# Side-chain replacements in an antibody Fv against a DUF4177 domain

A helical lysine, whose long side chain offered both a greasy stem and a charged tip, was the most distinctive residue of the site studied here. It belonged to a DUF4177 domain-containing protein from Acidobacteriota, and the binder was an antibody Fv. All structures and binding outcomes were computed, and none was measured.

Target sequence: MTKWQYRTVDWGEVRKIGAKVTGEDFIDANVDAGLNTIGSEGWELVGVYVDGYTEHRTNKGVELLSSSRYVKYTFKRVAPEQS

Starting design: VH: EVQLQESGPSLVKPSQTLSLTCSVTGDSVASGFWSWIRKFPGNKLEYMGYIIPDGSAYYHPSLKSRISITRDTSKNQYYLQLNSVTTEDTATYYCASVLTRVWGAGTTVTVSS VL: DIVLTQSPATLSVTPGDSVSLSCRASQSVLRILHWYQQKSHESPRLLIKYANTLQSGIPSRFSGSGSGTDFTLSINSVETEDFGMYFCQQDFTAIDTFGGGTKLEIK

Structure prediction before any mutation:
């Protein structure tokens, strides 16, 4: 029976991992490098989601505004067996 | 709980090589991101460089010609070498975990004749 | 390089006062800005990460705000143990930079 281990990492940490690996300041490339680094440890990306909003009230109603600080990445991998 | 502890000489003569060791407990040096940071007299902080899991190191441009960061994964340690030191290298040196932002207690190094 | 400018350089207060410390970045670091406290002869202690996330074990009188280039650390009702140096740090770039610090001292 396959058992899964899960890990959730926010955008800022994914980008930071990438920046440290690439040595560059390019946001998109650093997100990719961060994801690839996490993937090289056996993690599969299974979800990306917004974990927060800023409400903005207008004359047409309430708008929900998102930003990169609320983006989360959830990964899974096969859980290590106990020997 | 990751813990970091710096060790090395407190006094180094000009033109010599400053060598420091960071001993890490509670996490693996082999899989982590590890940095060296120094604080000058006057409280200015400088991020000197870091080492990543594949063993590659990256350095502040002003230090690139004379700095080396290395590791020994079997001892769970990583190292700083700073060549050709001058009195301007007098500082408190810290090792730190990049990802958890935990710092060692620091070791003060004076460069003096 | 992203330059972080902290102000004021020194802030003299009486315990019980509420204070705000400023950190201004030379270009946007989004919310990738962290605050540390450093007391004399101690290692820096992380207070706030990502502009406004209070770290476990840090008293709730500490708070952070801001994004982009302008950031504020607030201390509501300063206690005697709060006196010391405060630094901001950005790790948006691969080589981190730090502010020059604000010394919080007793009046």
């Amino acid at each position: 029976m396959t058992k899964w281990q899960y890990r959730t990492v926010d955008w800022g940490e994914v980008r930071k991992i990438g920046a440290k690996v690439t040595g560059e300041d390019f946001i998109d490339a650093n997100v990719d490098a961060g994801l690839n680094t996490i993937g090289s440890e056996g993690w599969e990306l299974v979800g990306v989601y917004v974990d927060g909003y800023t409400e903005h009230r207008t004359n047409k109603g309430v708008e929900l505004l998102s930003s990169s600080r609320y983006v989360k990445y959830t990964f899974k991998r096969v859980a290590p067996e106990q020997s | 709980e990751v813990q970091l502890q710096e060790s090395g000489p407190s006094l180094v003569k000009p033109s010599q090589t400053l060598s420091l060791t960071c001993s890490v407990t509670g996490d693996s040096v082999a899989s982590g991101f590890w940095s060296w940071i120094r604080k000058f007299p006057g409280n200015k902080l400088e991020y000197m460089g870091y080492i990543i899991p594949d063993g590659s190191a990256y350095y502040h441009p002003s230090l690139k010609s004379r700095i080396s960061i290395t590791r020994d994964t079997s001892k769970n340690q990583y190292y700083l070498q700073l060549n050709s030191v001058t009195t301007e290298d007098t500082a408190t040196y810290y090792c730190a975990s990049v990802l958890t932002r935990v710092w060692g207690a620091g070791t003060t190094v004076t460069v003096s004749s | 390089d992203i330059v972080l400018t902290q102000s004021p350089a020194t802030l003299s207060v009486t315990p019980g006062d509420s204070v705000s410390l400023s950190c201004r970045a030379s270009q946007s670091v989004l919310r990738i800005l962290h605050w540390y406290q450093q007391k004399s002869h101690e290692s820096p202690r992380l207070l706030i990460k990502y502009a406004n996330t209070l770290q476990s074990g840090i008293p709730s009188r500490f708070s952070g705000s801001g994004s982009g280039t302008d950031f504020t650390l607030s201390i509501n009702s300063v206690e005697t143990e709060d006196f010391g140096m405060y630094f901001c740090q950005q790790d948006f770039t691969a080589i981190d930079t730090f502010g020059g610090g604000t010394k919080l001292e007793i009046k």

Numbering runs sequentially along each chain, without an antibody scheme. Binder residues are marked heavy or light, and all others belong to the target. In the starting model the lysine, Lys20, lay between the heavy CDRs and light CDR3, while the light chain also covered the stretch from Asp10 to Lys16. Each trial was compared with the incumbent, the best design so far, and replacements were carried forward only where stated.

## Trial 1: heavy Tyr50→Phe

Heavy Tyr50→Phe gave a poorer predicted binder. The CDR2 tyrosine had packed against Lys20 and hydrogen-bonded to its backbone. The variant could not be placed reliably, but since phenylalanine keeps the ring, the missing hydroxyl was the likely cause.

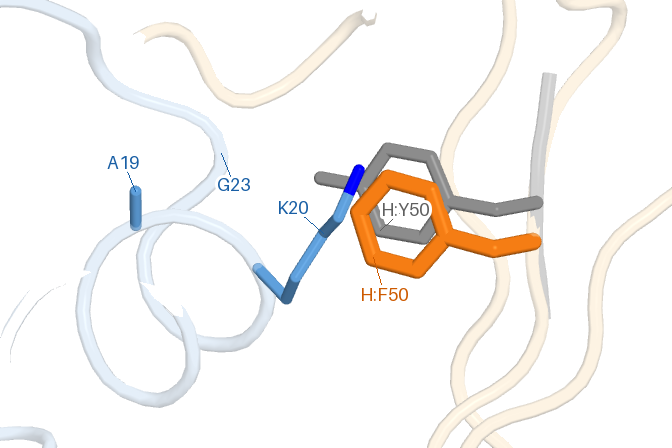
Heavy Tyr50→Phe near Ala19, Lys20 and Gly23, with the old side chain gray, the new one orange and target residues blue. Here and below, any dashes link polar atoms that lie close in one sampled model; the description keeps to bonds found in a majority of the models.

## Trial 2: heavy Tyr50→Gln

Heavy Tyr50→Gln was expected to reduce affinity greatly, and its position on the target was uncertain. Glutamine can form hydrogen bonds but has no ring to lay against Lys20. Together with the phenylalanine result, this suggested that both parts of tyrosine mattered.

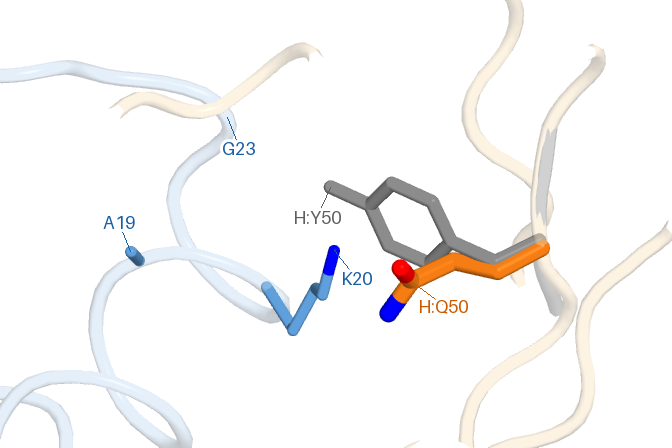
Heavy Tyr50→Gln, overlaid on the earlier pose, near Ala19, Lys20 and Gly23.

## Trial 3: light Asp91→Leu

Light Asp91→Leu came out far behind in the prediction. This CDR3 aspartate had packed on Lys16 and formed a salt bridge with it, while its backbone bonded to Arg15. No dependable complex emerged, plausibly because leucine offered the lysine's charge no partner.

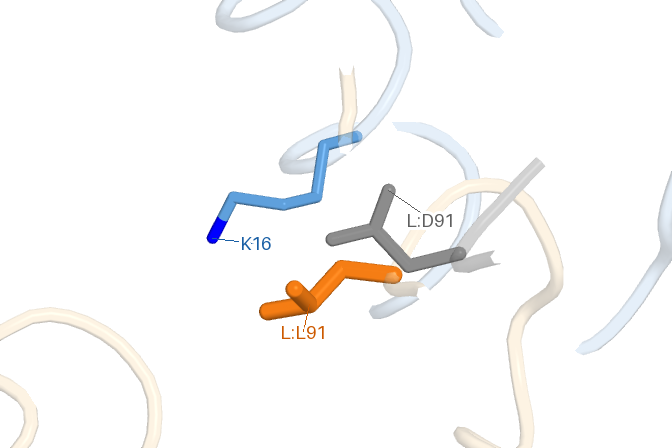
Light Asp91→Leu beside Lys16.

## Trial 4: heavy Tyr50→Gln / light Phe92→Tyr

The pair heavy Tyr50→Gln / light Phe92→Tyr was expected to be a much weaker binder, and its binding mode was unresolved. Light Phe92, in CDR3, had rested on Arg15 and Ile27, with a backbone hydrogen bond to Arg15. The glutamine alone had already caused a large predicted loss, so the added hydroxyl could not be judged.

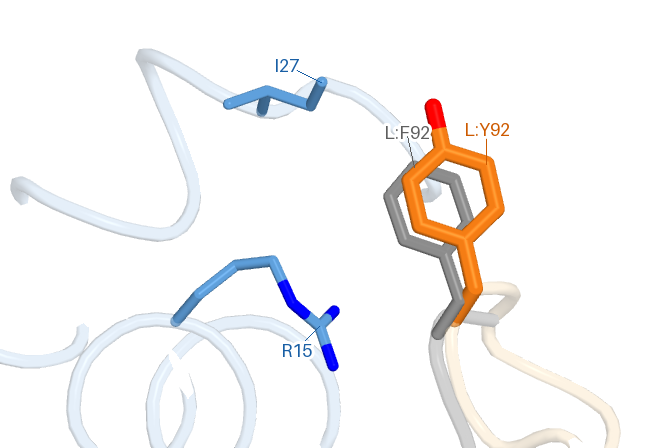
Light Phe92→Tyr, overlaid on the earlier pose, near Arg15 and Ile27.

## Trial 5: heavy Phe33→Tyr / heavy Ile52→Trp

Combining heavy Phe33→Tyr / heavy Ile52→Trp produced a far poorer predicted binder. Heavy Phe33, in CDR1, had covered Ile17, Lys20 and Val21, and heavy Ile52, in CDR2, also lay against Val21. Either enlargement might have crowded this nonpolar patch, but no trustworthy model was available to distinguish them.

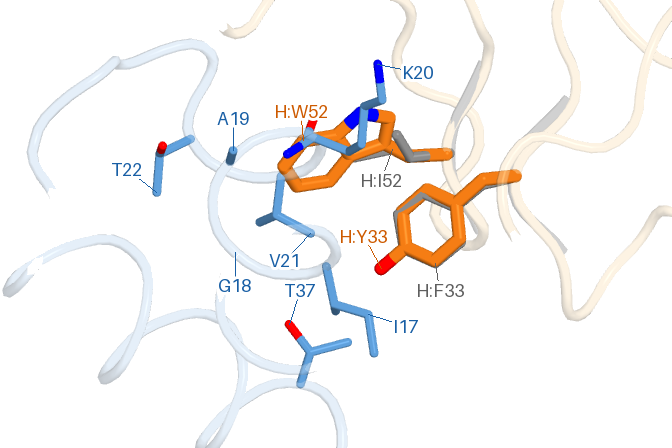
Heavy Phe33→Tyr / heavy Ile52→Trp, overlaid on the earlier pose, near Ile17, Lys20, Val21 and Thr37.

## Trial 6: light Leu30→Arg / light Asp96→Ala

With light Leu30→Arg / light Asp96→Ala, the design fell far behind in the prediction. The CDR1 leucine had packed on Trp11, and the CDR3 aspartate had formed a salt bridge with Lys20. Charging the first and neutralizing the second left the docking uncertain, and either could have been responsible.

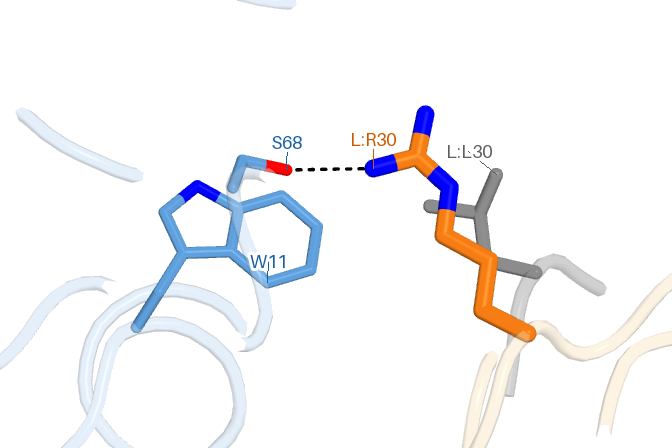
Light Leu30→Arg near Trp11 and Ser68.

## Trial 7: light Ala94→Gly

Light Ala94→Gly was expected to reduce affinity sharply. The CDR3 alanine had touched Gly23 and made a backbone hydrogen bond to Lys20. Although the variant lacked a credible placement, losing the methyl group probably cost packing and loosened the loop.

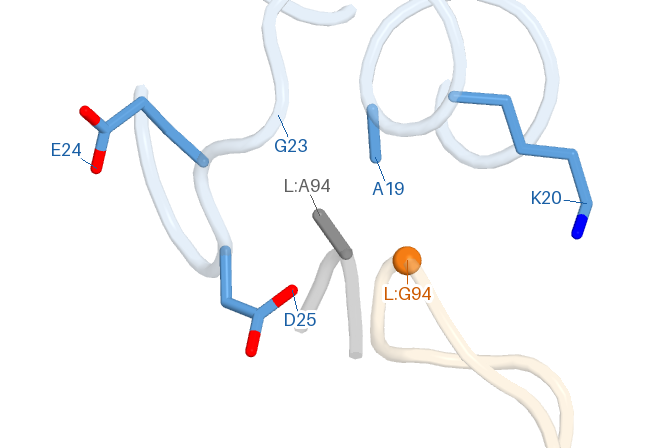
Light Ala94→Gly near Ala19, Lys20 and Gly23 to Asp25.

## Trial 8: heavy Ile52→Glu

A much weaker binder was expected from heavy Ile52→Glu, which found no convincing orientation. Isoleucine had supplied a compact nonpolar contact with Val21, a side chain that could offer a carboxylate nothing in return for shedding its water.

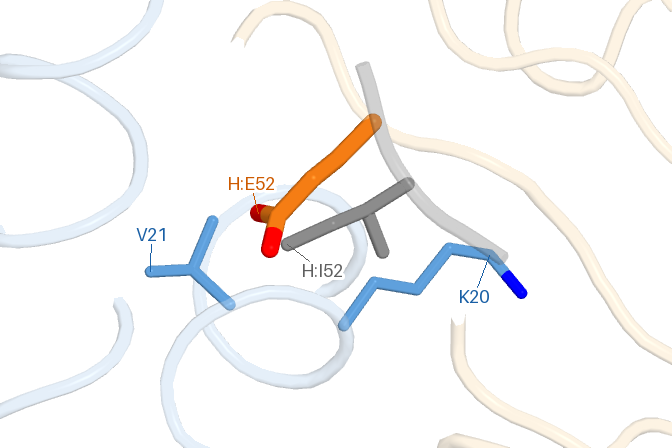
Heavy Ile52→Glu near Lys20 and Val21.

## Trial 9: light Thr93→Pro

Light Thr93→Pro made a far poorer predicted binder. The threonine had leaned on Asp25, between two CDR3 residues whose backbones bonded to the target. Proline may have distorted this segment, although the modelled complex was too uncertain to show it.

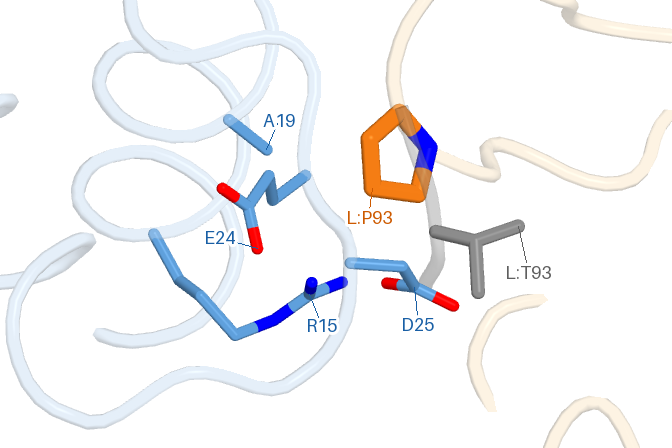
Light Thr93→Pro near Arg15, Ala19, Glu24 and Asp25.

## Trial 10: heavy Tyr58→Asp / light Thr93→Gly

Heavy Tyr58→Asp / light Thr93→Gly came out behind in the prediction, without a reliable structure. The CDR2 tyrosine had bonded to the Val21 backbone and packed on Gly23. Aspartate has less reach, and glycine has no side chain to meet Asp25, so either replacement could have contributed.

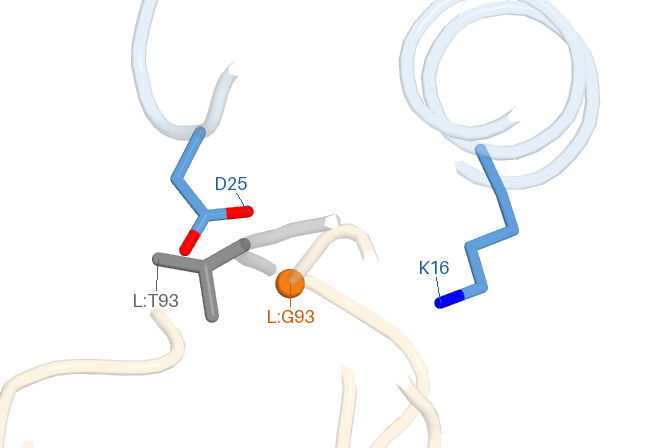
Light Thr93→Gly near Lys16 and Asp25.

## Trial 11: light Ile32→Thr

Light Ile32→Thr gave a better predicted binder and became the incumbent. The CDR1 isoleucine had only grazed Trp11, Gly12 and Arg15, and threonine made no persistent contact. Elsewhere, heavy Tyr58 gained packing on Thr22, while light Arg31 lost its hydrogen bond to the Arg69 backbone. These shifts did not clearly explain the gain.

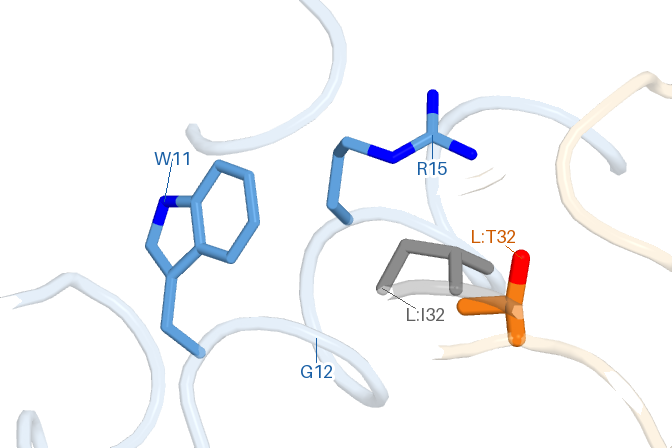
Light Ile32→Thr near Trp11, Gly12 and Arg15.

## Trial 12: light Leu30→Pro / light Asp91→Ser

Light Leu30→Pro / light Asp91→Ser was expected to be a much weaker binder. In the incumbent, these positions packed on Trp11 and Lys16, respectively. Proline could have bent CDR1, and serine, like leucine earlier, removed the negative charge near Lys16. The variant's placement was doubtful and the two effects inseparable.

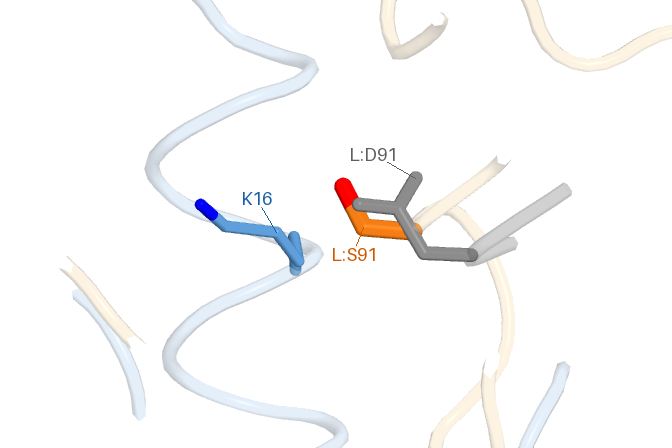
Light Asp91→Ser beside Lys16.

## Trial 13: light Asp96→Leu

A large reduction in affinity was expected from light Asp96→Leu, and no well-defined complex formed. Leucine is close to aspartate in size but cannot form its salt bridge with Lys20. This single replacement therefore pointed to a need for the carboxylate.

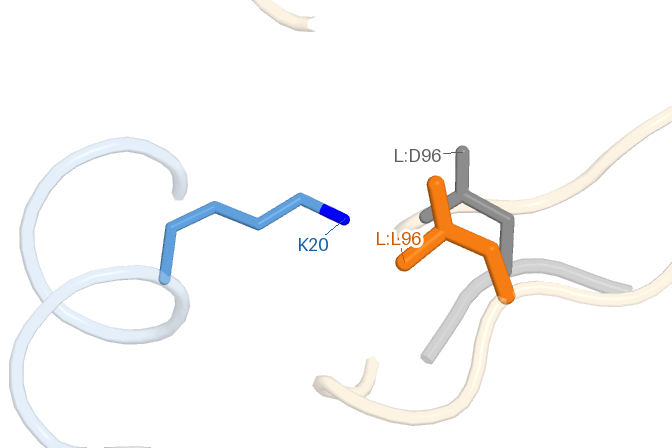
Light Asp96→Leu, overlaid on the earlier pose, beside Lys20.

## Trial 14: light Ala94→Val

Light Ala94→Val was expected to enhance affinity and joined light Thr32 in the incumbent. Valine retained alanine's backbone hydrogen bonds to Lys20 and Asp25, and extended its packing from Gly23 to Ala19, Glu24 and Asp25. This apparently outweighed the loss of heavy Leu99 packing on Ile17 and of hydrogen bonds from heavy Tyr47 to Lys20 and light Tyr50 to Glu13. The progression from glycine through alanine to valine suggested a space worth filling.

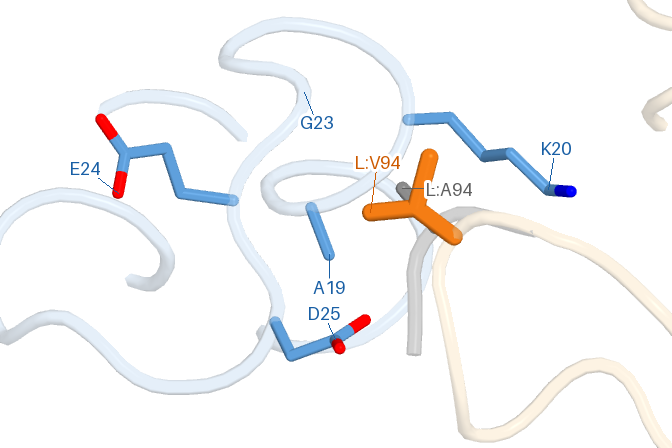
Light Ala94→Val near Ala19, Lys20 and Gly23 to Asp25.

## Trial 15: light Thr32→Met / light Gln55→Glu

Light Thr32→Met / light Gln55→Glu came out ahead in the prediction, and both were retained. Where threonine had made no lasting contact, the longer, flexible methionine packed on Gly12, Glu13 and Lys16. Light Arg31 gained salt bridges with Asp10 and Glu13, and light Tyr50 recovered its hydrogen bond to Glu13. Neither residue at light position 55, in CDR2, consistently touched the target, but the joint trial could not assign the gain to methionine alone.

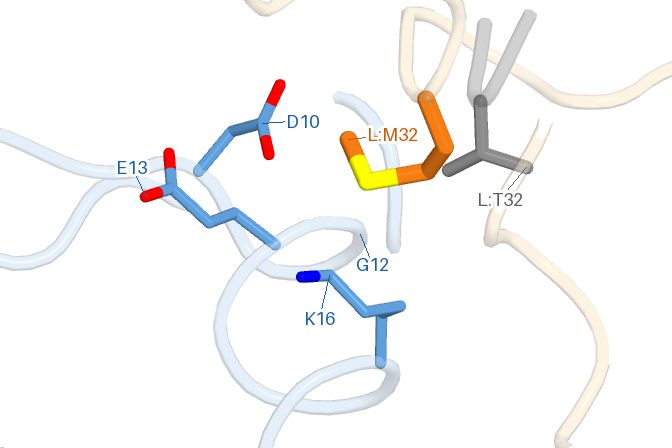
Light Thr32→Met near Asp10, Gly12, Glu13 and Lys16.

## Trial 16: light Tyr50→Arg

Light Tyr50→Arg yielded a poorer predicted binder. This CDR2 tyrosine had packed on and hydrogen-bonded to both Glu13 and Lys16, whereas arginine merely brushed Glu13. Light Arg31 also lost its salt bridge with Glu13 and approached the similarly charged Lys72. A neutral, polar ring seemed better suited to the mixed charges here.

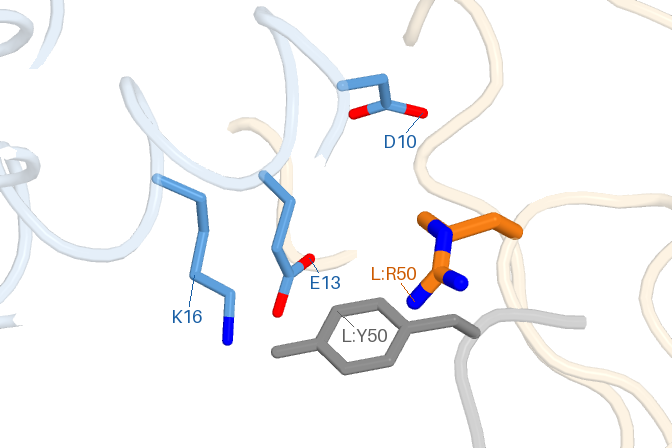
Light Tyr50→Arg near Asp10, Glu13 and Lys16.

## Trial 17: light Leu30→Thr

Light Leu30→Thr was expected to be a weaker binder. Leucine's packing on Trp11 disappeared, threonine found no regular partner, and light Tyr50 lost its hydrogen bond to Lys16. The shorter, more polar side chain probably could not cover the indole ring.

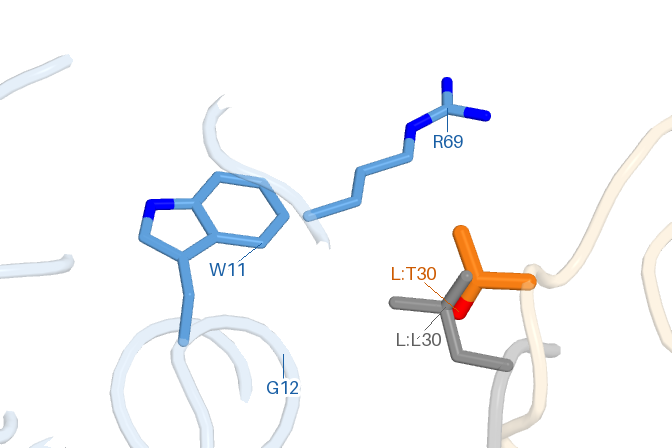
Light Leu30→Thr near Trp11, Gly12 and Arg69.

## The resulting design and its interface

The best design came from trial 15 and differed from the start by light Ile32→Met / light Ala94→Val / light Gln55→Glu. It was a far better predicted binder, although its modelled interface was only moderately certain.

Final design: VH: EVQLQESGPSLVKPSQTLSLTCSVTGDSVASGFWSWIRKFPGNKLEYMGYIIPDGSAYYHPSLKSRISITRDTSKNQYYLQLNSVTTEDTATYYCASVLTRVWGAGTTVTVSS VL: DIVLTQSPATLSVTPGDSVSLSCRASQSVLRMLHWYQQKSHESPRLLIKYANTLESGIPSRFSGSGSGTDFTLSINSVETEDFGMYFCQQDFTVIDTFGGGTKLEIK

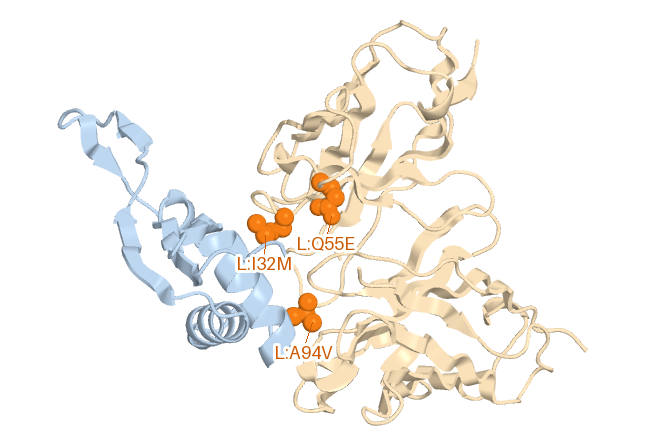
The final complex, with the target pale blue, the binder pale orange and side chains that differ from the start as orange spheres.

The predictions favored a carboxylate and a tyrosine for each of two target lysines: light Asp96 and heavy Tyr50 for Lys20, and light Asp91 and light Tyr50 for Lys16. They also favored moderately sized nonpolar side chains, with light Leu30 on Trp11, heavy Ile52 on Val21 and light Val94 against Ala19 and the Gly23 to Asp25 loop. Light Met32, heavy Phe33, heavy Tyr58 and light Phe92 added packing, and light Arg31 paired with Asp10 and Glu13, although none of their contributions was isolated. The predictions argued against neutralizing either aspartate, replacing either position 50 tyrosine, placing a charge against Val21, shortening light Leu30, or introducing proline at light 93 or glycine at light 94.